The site on this flagellar brake protein poses a mixed chemical problem. Its strands present aromatic and aliphatic side chains, a nearby loop is rich in proline and alanine, and charged residues lie among them. A binder has to cover the nonpolar surface without burying charges that have no partner. The binder here is a nanobody, numbered sequentially along its chain rather than by an antibody convention. Nothing is measured in a lab: both the structures and the effect of each mutation are computed predictions.

Target sequence: MQLPSFETDGRIQVRSVRTNDSPRFATKIEGQADSGYWIYAPYTDDYRSMIRVQDELEVSMLWKGAVYFFAATVIGERHDRVTLLLISDPVFLRREQRRGFVRVPVLLDAEIAHNPLPRDASAEEWTTVATADISGGGVGLFIWNDDVPVWLAMGRRIWVALPIGEGGSSVRVMGEVVRLEKPEAGPANGVSVGVGFVEISERERARIIRFVFERQRELIRKSATSE

Starting nanobody: QVQLVESGGGLVQAGGSLRLSCAASESIDGFLFMGWFRQAPGPEREFVATIFGSRGRPYYRNSVKGRFTISRDNAKNTVYLQMNNMKPEDTAVYYCAAVGLGGGYFFKLNYYWGQGTQVTVSS

Predicted structure:
């Protein structure tokens, strides 16, 4: 089995396993050391609530269509212009297909449309929906009951327009409905929809993954200030 | 802990107006929706109005369309319900409700409720 290298573009996700509730955050390999690798600490004043020296870590990396998980330990830190954490040489744990993609909660106004989309499609053929989460492999949506299209069903291929491009422009991707759940009792009055991306270009997926990483960093900052 | 503080309830004659406010203790930019439910005498709480999504799309129960208007002020973390041309059947305890997205990597909804405010419409 081939394994990804931490010596190249080392965009990774990291979670301390100190508690079951420790947040996962995105970071990057800054460089290699004799005893491991330097990674950037989270950009928050209270990063020690998320990760500290002596913590055991689960490190994940997307490579060739799968997520690779590794164990490591935080064995040091360095305060230069930014805070860096030294992690031990990673030990491979497992590989998971893209179903293990990081999902981040994010509220955006997105749109969905029937497939096939007519050549002369207008704004009226798109249904406005809310995102609940986004990952490199798919998106969770919430649609208020009044807006649920009659054509929406499990297994349908649909268009999803996400406002995550430059300047908030739409990135349009095809997806398949893989979850469609009725609202639970309570104030939520709508349907929860899981959509797995299909026929997505490498460029489109890279854009989504970049957005997910940037959003994850923002959420970690907000979570740290709430504590 | 998000807290929701309601105000504006009271007694009004049929045909009259009231304005409810619901202030959140945190930014409402991250709420999936924020809005109003009511419980009349009887067992069930019913949807009244909500502001949904990041652009704040309003949705209304059919029986209040054209009479009630929901709005929000993100700078004040507050949602308003303007209730006009009120009818006796609008009599209920009105609850502010909000649904936020949970932190972390797993889809999770967090539900928040206010304490409720009595609205009574006399004939």
């Amino acid at each position: 089995m081939q394994l990804p290298s931490f010596e190249t573009d080392g965009r990774i996700q990291v979670r301390s396993v100190r508690t079951n509730d420790s947040p996962r955050f995105a970071t990057k390999i800054e460089g290699q050391a004799d005893s491991g690798y330097w990674i950037y600490a989270p950009y928050t004043d209270d990063y020690r609530s998320m990760i500290r020296v002596q913590d055991e870590l689960e490190v994940s990396m997307l490579w060739k269509g799968a997520v690779y998980f590794f164990a490591a330990t935080v064995i040091g830190e360095r305060h230069d212009r930014v805070t860096l954490l030294l992690i031990s040489d990673p030990v491979f744990l497992r590989r998971e297909q893209r179903r293990g993609f990081v999902r981040v909660p994010v509220l955006l106004d997105a749109e969905i449309a029937h497939n096939p989309l007519p050549r002369d499609a207008s704004a009226e053929e798109w249904t406005t929906v809310a995102t609940a989460d986004i990952s490199g492999g798919g998106v969770g949506l919430f649609i208020w009951n009044d807006d649920v299209p009659v054509w929406l069903a499990m297994g349908r291929r649909i268009w999803v327009a996400l406002p995550i491009g430059e300047g908030g422009s739409s990135v349009r991707v095809m997806g398949e409905v893989v979850r469609l759940e009725k609202p639970e009792a309570g104030p939520a009055n709508g349907v929860s929809v899981g959509v797995g991306f299909v026929e997505i270009s490498e460029r489109e997926r890279a854009r989504i993954i970049r957005f997910v990483f940037e959003r994850q960093r923002e959420l970690i900052r907000k979570s740290a200030t709430s504590e | 802990q998000v807290q929701l503080v309601e105000s504006g309830g009271g007694l009004v004659q049929a045909g009259g107006s009231l304005r409810l406010s619901c202030a959140a203790s945190e930014s409402i930019d991250g709420f999936l929706f924020m809005g109003w439910f009511r419980q009349a005498p009887g067992p069930e709480r019913e949807f009244v109005a909500t502001i949904f999504g990041s652009r704040g799309r309003p949705y209304y129960r059919n029986s209040v369309k054209g009479r009630f208007t929901i709005s929000r002020d993100n700078a004040k973390n507050t949602v308003y319900l303007q209730m006009n041309n009120m009818k006796p059947e609008d009599t209920a305890v009105y609850y502010c409700a909000a649904v936020g997205l949970g932190g972390g990597y797993f889809f999770k909804l967090n539900y928040y409720w206010g304490q409720g405010t009595q609205v009574t419409v006399s004939s």

Each mutant is made from, and compared with, the best design so far, called the incumbent. All mutations are in the binder.

## Mutant 1: position 54

The mutation is serine 54 to alanine, in CDR2, where the serine hydrogen-bonds with target Asp109 through both its backbone and its side chain. It would seem that this leaves predicted affinity higher, and the mutant becomes the incumbent.

Ala54 keeps the backbone bond and now rests against target Leu108. A methyl group may suit that nonpolar neighbor well enough to outweigh the lost hydroxyl bond.

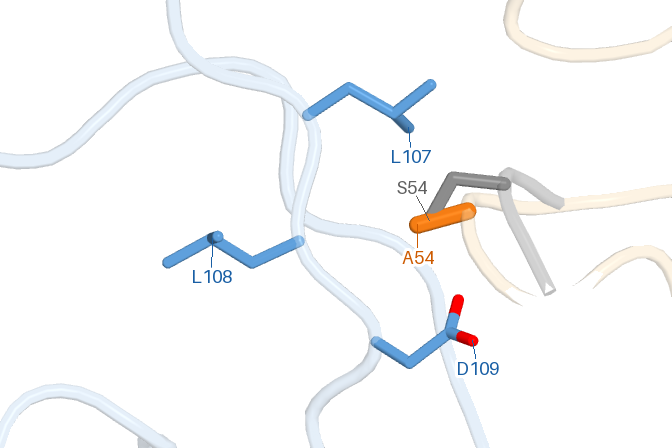
Serine 54 to alanine, with the old side chain gray, the new one orange, and target Leu107, Leu108 and Asp109 blue. Here and below, any dashes link polar atoms that lie close in one sampled model; the discussion ignores those that don't recur across predictions.

## Mutant 2: position 50

Threonine 50 to leucine alters a CDR2 residue that lies against target Trp144. Following this mutation, the target is expected to be bound worse than by the incumbent, so Thr50 stays.

Leu50 still meets Trp144, so the contacts alone do not explain the loss. Possibly the longer side chain fits less well beside the indole ring.

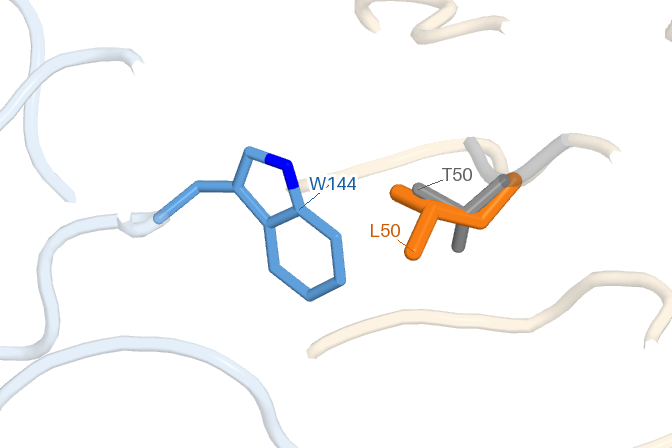
Threonine 50 to leucine, beside target Trp144.

## Mutant 3: positions 29, 50 and 107

This mutant combines aspartate 29 to valine in CDR1, threonine 50 to phenylalanine in CDR2 and phenylalanine 107 to asparagine in CDR3. Asp29 grazes target Leu107, Thr50 meets target Trp144, and binder Phe107 covers target Ala132. Per the model, the combination probably lowers affinity, and it is dropped.

Val29 remains marginal. Phe50 leaves Trp144 and only brushes target Pro187, while Asn107 trades Ala132 for faint contact with target Arg179 and Glu181. Either loss of nonpolar packing could be responsible.

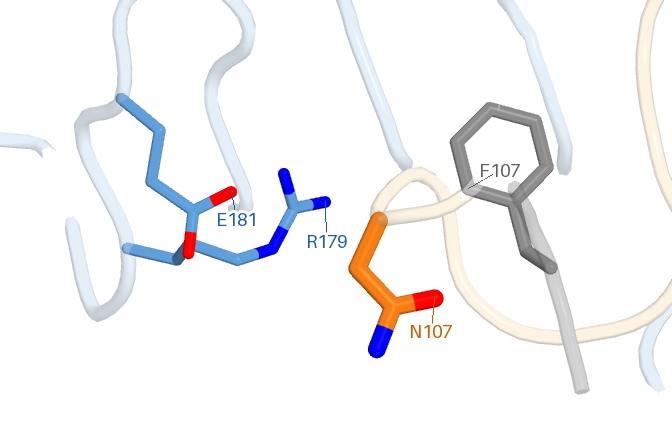
Phenylalanine 107 to asparagine near target Arg179 and Glu181, with the old binder laid onto the new pose.

## Mutant 4: positions 30 and 111

Glycine 30 to asparagine in CDR1 accompanies tyrosine 111 to phenylalanine in CDR3. Gly30 skims target Leu107, and Tyr111 lies along the target loop at Gly186, Pro187 and Ala188. The variant is predicted to bind about as strongly as the incumbent, which stays.

Asn30 finds no lasting partner, and Phe111 covers target Ala185, Gly186 and Pro187. This suggests that the ring at 111 matters more than its hydroxyl.

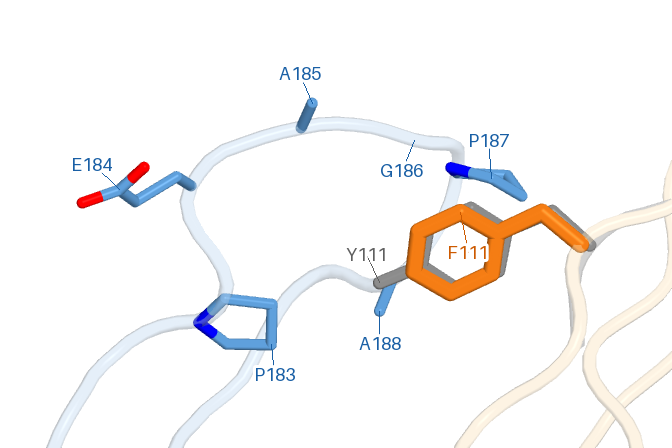
Tyrosine 111 to phenylalanine, with the target loop from Pro183 to Ala188.

## Mutant 5: position 101

Leucine 101 to proline changes a CDR3 residue nestled against target Val106, Leu107 and Ala132. As a result, computed affinity decreases, and Leu101 is kept.

Pro101 contacts target Pro105 instead, and binder Phe107 picks up target Asp133. Proline probably lacks the reach to cover the hydrophobic patch, and it may also constrain the loop.

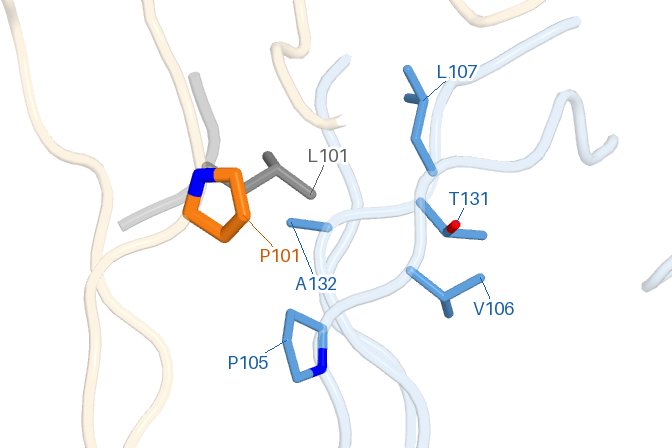
Leucine 101 to proline, with target Pro105, Val106, Leu107 and Ala132.

## Mutant 6: positions 98 and 107

Alanine 98 to leucine and phenylalanine 107 to leucine both fall in CDR3. Ala98 just reaches target Pro187, while Phe107 sits on target Ala132. It would seem that the pair leaves modelled affinity lower, so neither is retained.

Leu98 makes no persistent contact, and the new leucine at 107 only skims target Asp133 and Arg179. The nanobody moves, and its Phe33, Ala97 and Val99 all lose Pro187. Uncovering that proline is a plausible cost, though either mutation could cause it.

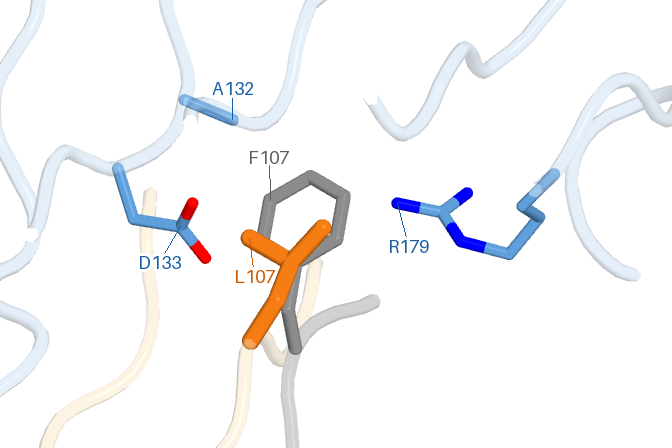
Phenylalanine 107 to leucine, with target Ala132, Asp133 and Arg179.

## Mutant 7: positions 29, 31 and 59

The mutations are aspartate 29 to glutamate and phenylalanine 31 to leucine in CDR1, with tyrosine 59 to asparagine in CDR2. Asp29 and Phe31 brush target Leu107. Tyr59 lies against target Trp144 and Asp147 and hydrogen-bonds to the latter. Following these changes, the target is predicted to be bound worse, and the incumbent stands.

Both CDR1 positions stay peripheral as the binder settles differently. Asn59 retains Trp144 but loses Asp147, probably because it is too short to span both. That is a likely cause, although it is not tested alone.

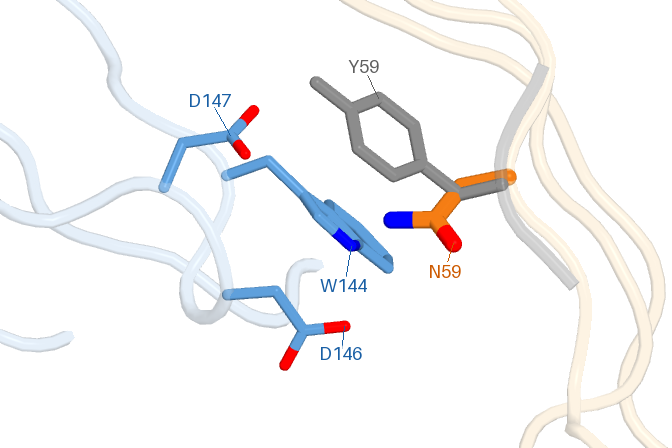
Tyrosine 59 to asparagine, with target Trp144, Asp146 and Asp147.

## Mutant 8: position 101

Leucine 101 to isoleucine moves the branch point of the side chain that covers target Val106, Leu107 and Ala132. Per the model, this probably does not alter affinity, and Leu101 stays.

Ile101 keeps only Ala132, but binder Tyr105 gains target Gln13 and binder Phe106 gains target Ile12. These additions may offset the reduced coverage, so isoleucine need not be a like-for-like replacement.

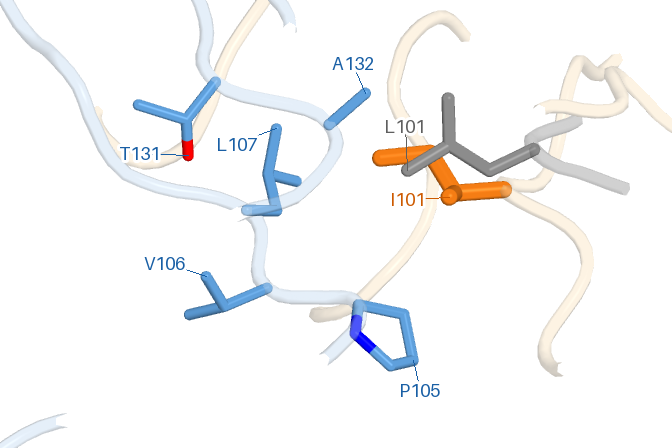
Leucine 101 to isoleucine, with target Pro105, Val106, Leu107 and Ala132.

## Mutant 9: position 55

Arginine 55 to isoleucine replaces a CDR2 residue that engages target Asp109 through packing, a backbone hydrogen bond and a salt bridge. Predicted affinity holds, and the incumbent is unchanged.

Ile55 preserves the packing and the backbone bond. The salt bridge appears dispensable, perhaps because pairing the charges scarcely repays the cost of removing their water.

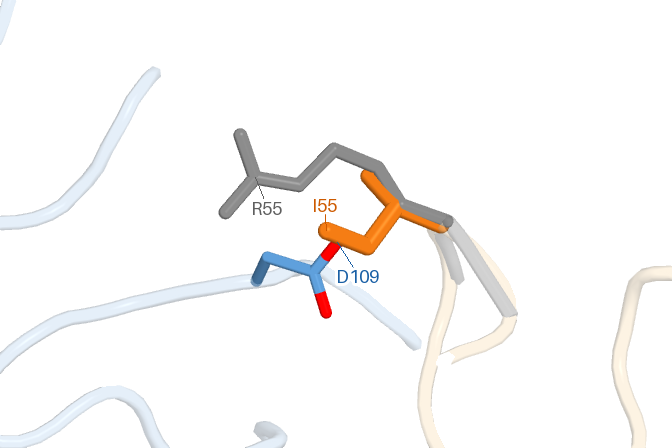
Arginine 55 to isoleucine beside target Asp109, with the old binder laid onto the new pose.

## Mutant 10: positions 54, 99 and 111

Alanine 54 to tryptophan in CDR2 joins valine 99 to phenylalanine and tyrosine 111 to leucine in CDR3. Ala54 meets target Leu108 and Asp109. Val99 and Tyr111 share target Pro187 and Ala188, with the tyrosine also reaching Gly186. The variant is expected to bind less strongly and is set aside.

Trp54 keeps the backbone bond to Asp109 but leaves Leu108. Phe99 moves to target Ala185 and Gly186, and Leu111 merely grazes Ala185. In the altered pose, binder Phe47 gains target Asn189, but binder Phe37 and Ala97 lose Pro187, and binder Phe33 loses Ala188. A poorer fit around the target loop seems likely, with no single mutation clearly to blame.

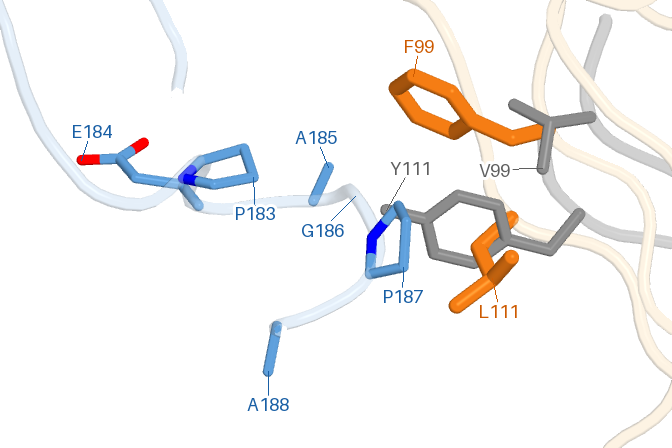
Tyrosine 111 to leucine and valine 99 to phenylalanine, with target Pro183 through Ala188.

## Mutant 11: positions 32 and 58

Leucine 32 to isoleucine in CDR1 is paired with proline 58 to leucine in CDR2. Leu32 leans on target Phe142, whereas Pro58 has no regular target partner. It would seem that the pair leaves computed affinity higher, and both join Ala54 in the incumbent.

Ile32 still meets Phe142, and Leu58 remains unengaged, but the binder repositions. Its Phe37, Phe106 and Phe107 gain target Asn189, Arg24 and Asp133, respectively, while its Phe33 and Tyr111 release target Ala188. The benefit may come indirectly from a change in loop shape, and neither mutation can be credited alone.

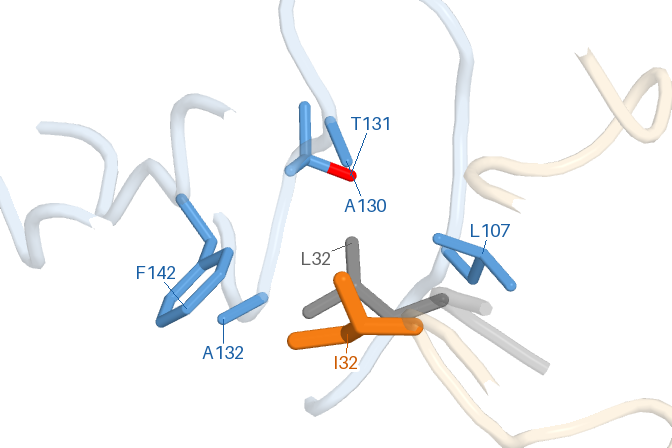
Leucine 32 to isoleucine, with target Leu107, Ala130, Ala132 and Phe142.

## Mutant 12: position 31

Phenylalanine 31 to methionine puts a flexible chain in place of a CDR1 ring that lightly touches target Leu107. Following this mutation, the target is predicted to be bound about as well as by the incumbent, so Phe31 remains.

Met31 makes the same glancing contact, suggesting that the ring adds little to the interface.

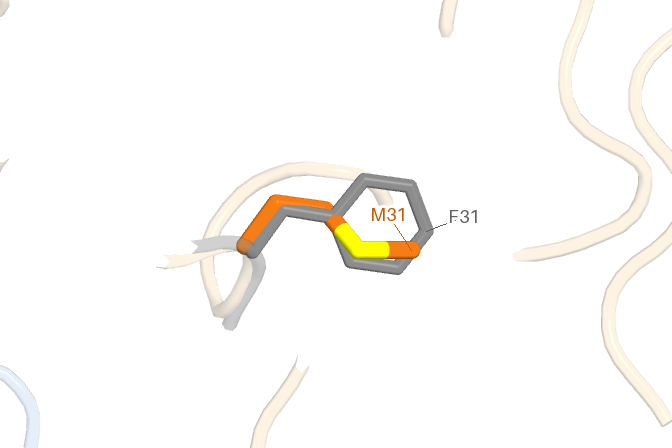
Phenylalanine 31 to methionine, with no target residue close enough to draw.

## Mutant 13: positions 30, 55 and 105

This mutant carries glycine 30 to aspartate in CDR1, arginine 55 to serine in CDR2 and tyrosine 105 to arginine in CDR3. Gly30 skims target Leu107, Arg55 pairs with target Asp109, and Tyr105 rests on target Gln13. Per the model, the combination probably boosts affinity, and all three mutations enter the incumbent.

Asp30 forms a salt bridge with Arg215 on a target helix. Ser55 keeps the backbone bond to Asp109 and replaces the old salt bridge with a hydrogen bond. Arg105 has no stable partner, and binder Phe106 loses target Arg24. The new charge pair and the serine's bond are both plausible contributors, but their effects are not separated.

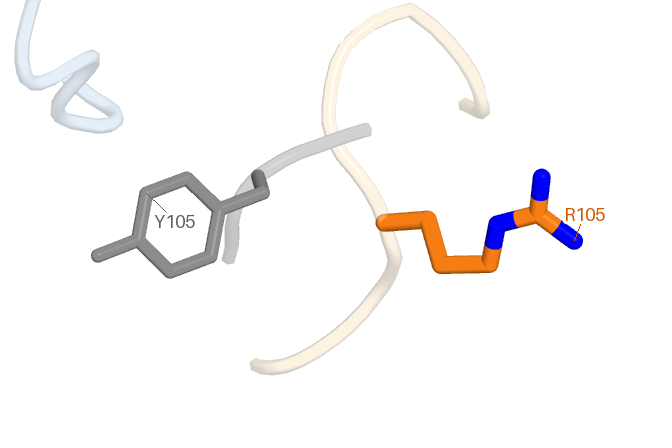
Tyrosine 105 to arginine, with the old binder laid onto the new pose and no target residue close enough to draw.

## Mutant 14: position 104

Glycine 104 to valine adds a side chain at a CDR3 position with no consistent target contact. Modelled affinity holds, and Gly104 is kept.

Val104 reaches target Pro105. That contact may be too small to matter, or it may be offset by the loss of glycine's backbone freedom.

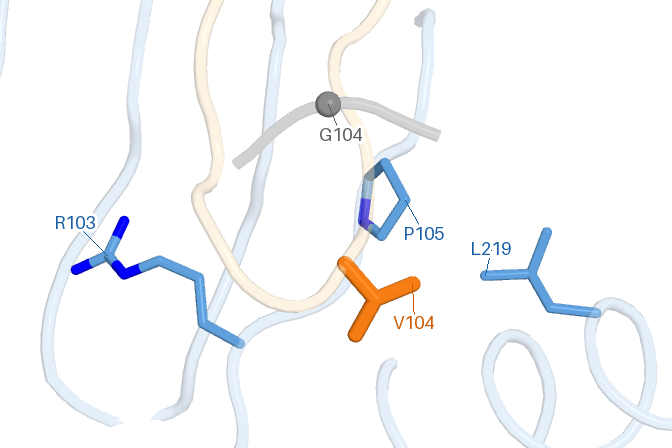
Glycine 104 to valine near target Arg103, Pro105 and Leu219, with the old binder laid onto the new pose.

## Mutant 15: position 31

Phenylalanine 31 to methionine returns, now next to binder Asp30, with Phe31 still at the fringe of target Leu107. The variant is predicted to bind about as strongly, and the incumbent stays.

Met31 again only brushes Leu107, so the position appears tolerant in both backgrounds.

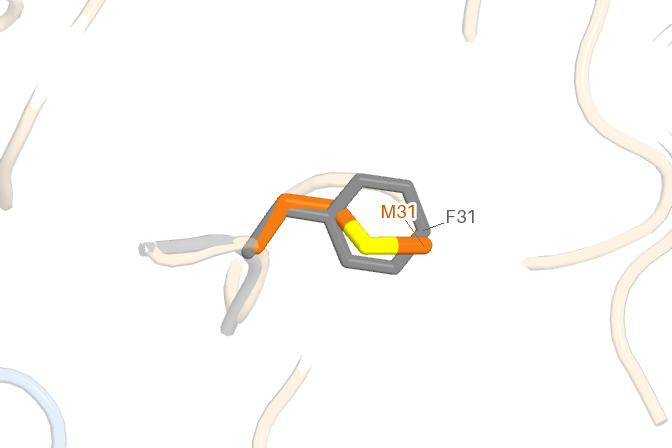
Phenylalanine 31 to methionine, with no target residue within drawing distance.

## What the predictions favor

The best design is mutant 13, whose modelled interface is confident and whose predicted binding is far better than that of the start. It carries Asp30, Ile32, Ala54, Ser55, Leu58 and Arg105.

Final nanobody: QVQLVESGGGLVQAGGSLRLSCAASESIDDFIFMGWFRQAPGPEREFVATIFGASGRLYYRNSVKGRFTISRDNAKNTVYLQMNNMKPEDTAVYYCAAVGLGGGRFFKLNYYWGQGTQVTVSS

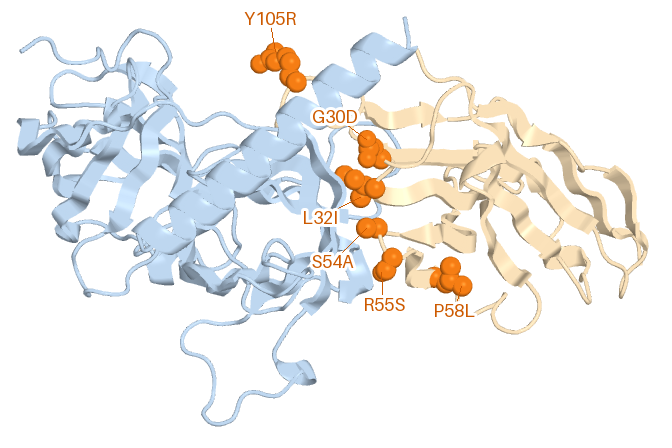
The final complex, with the target pale blue, the binder pale orange and side chains that differ from the start as orange spheres.

The predictions favor a largely nonpolar face built from both loops and framework. Binder Phe33, Phe47, Thr50, Phe52 and Tyr59 surround target Trp144, while binder Ile32, Phe33, Phe52 and Leu109 cover target Phe142. Target Pro187 is enclosed by binder Phe33, Phe37, Ala97, Val99, Tyr111 and Trp113. Within this face, the preferred choices appear to be compact residues at 50 and 99, a branched aliphatic at 101, and aromatic rings at 107 and 111.

Around it, the favored design has alanine at 54, backbone bonds from 54 and 55 to target Asp109, a tyrosine at 59 reaching target Asp147, and an acid at 30 facing target Arg215. Position 55 need not be charged, and 31 and 104 tolerate the substitutions tried. Of the adopted mutations, only Ala54 is shown to help the prediction by itself.

The predictions argue against leucine at 50 and proline at 101. Less certainly, because the evidence comes from combined mutations, they also disfavor removing the rings at 59, 107 or 111 and adding bulk at 98 or 99, where the binder closes around target Pro187.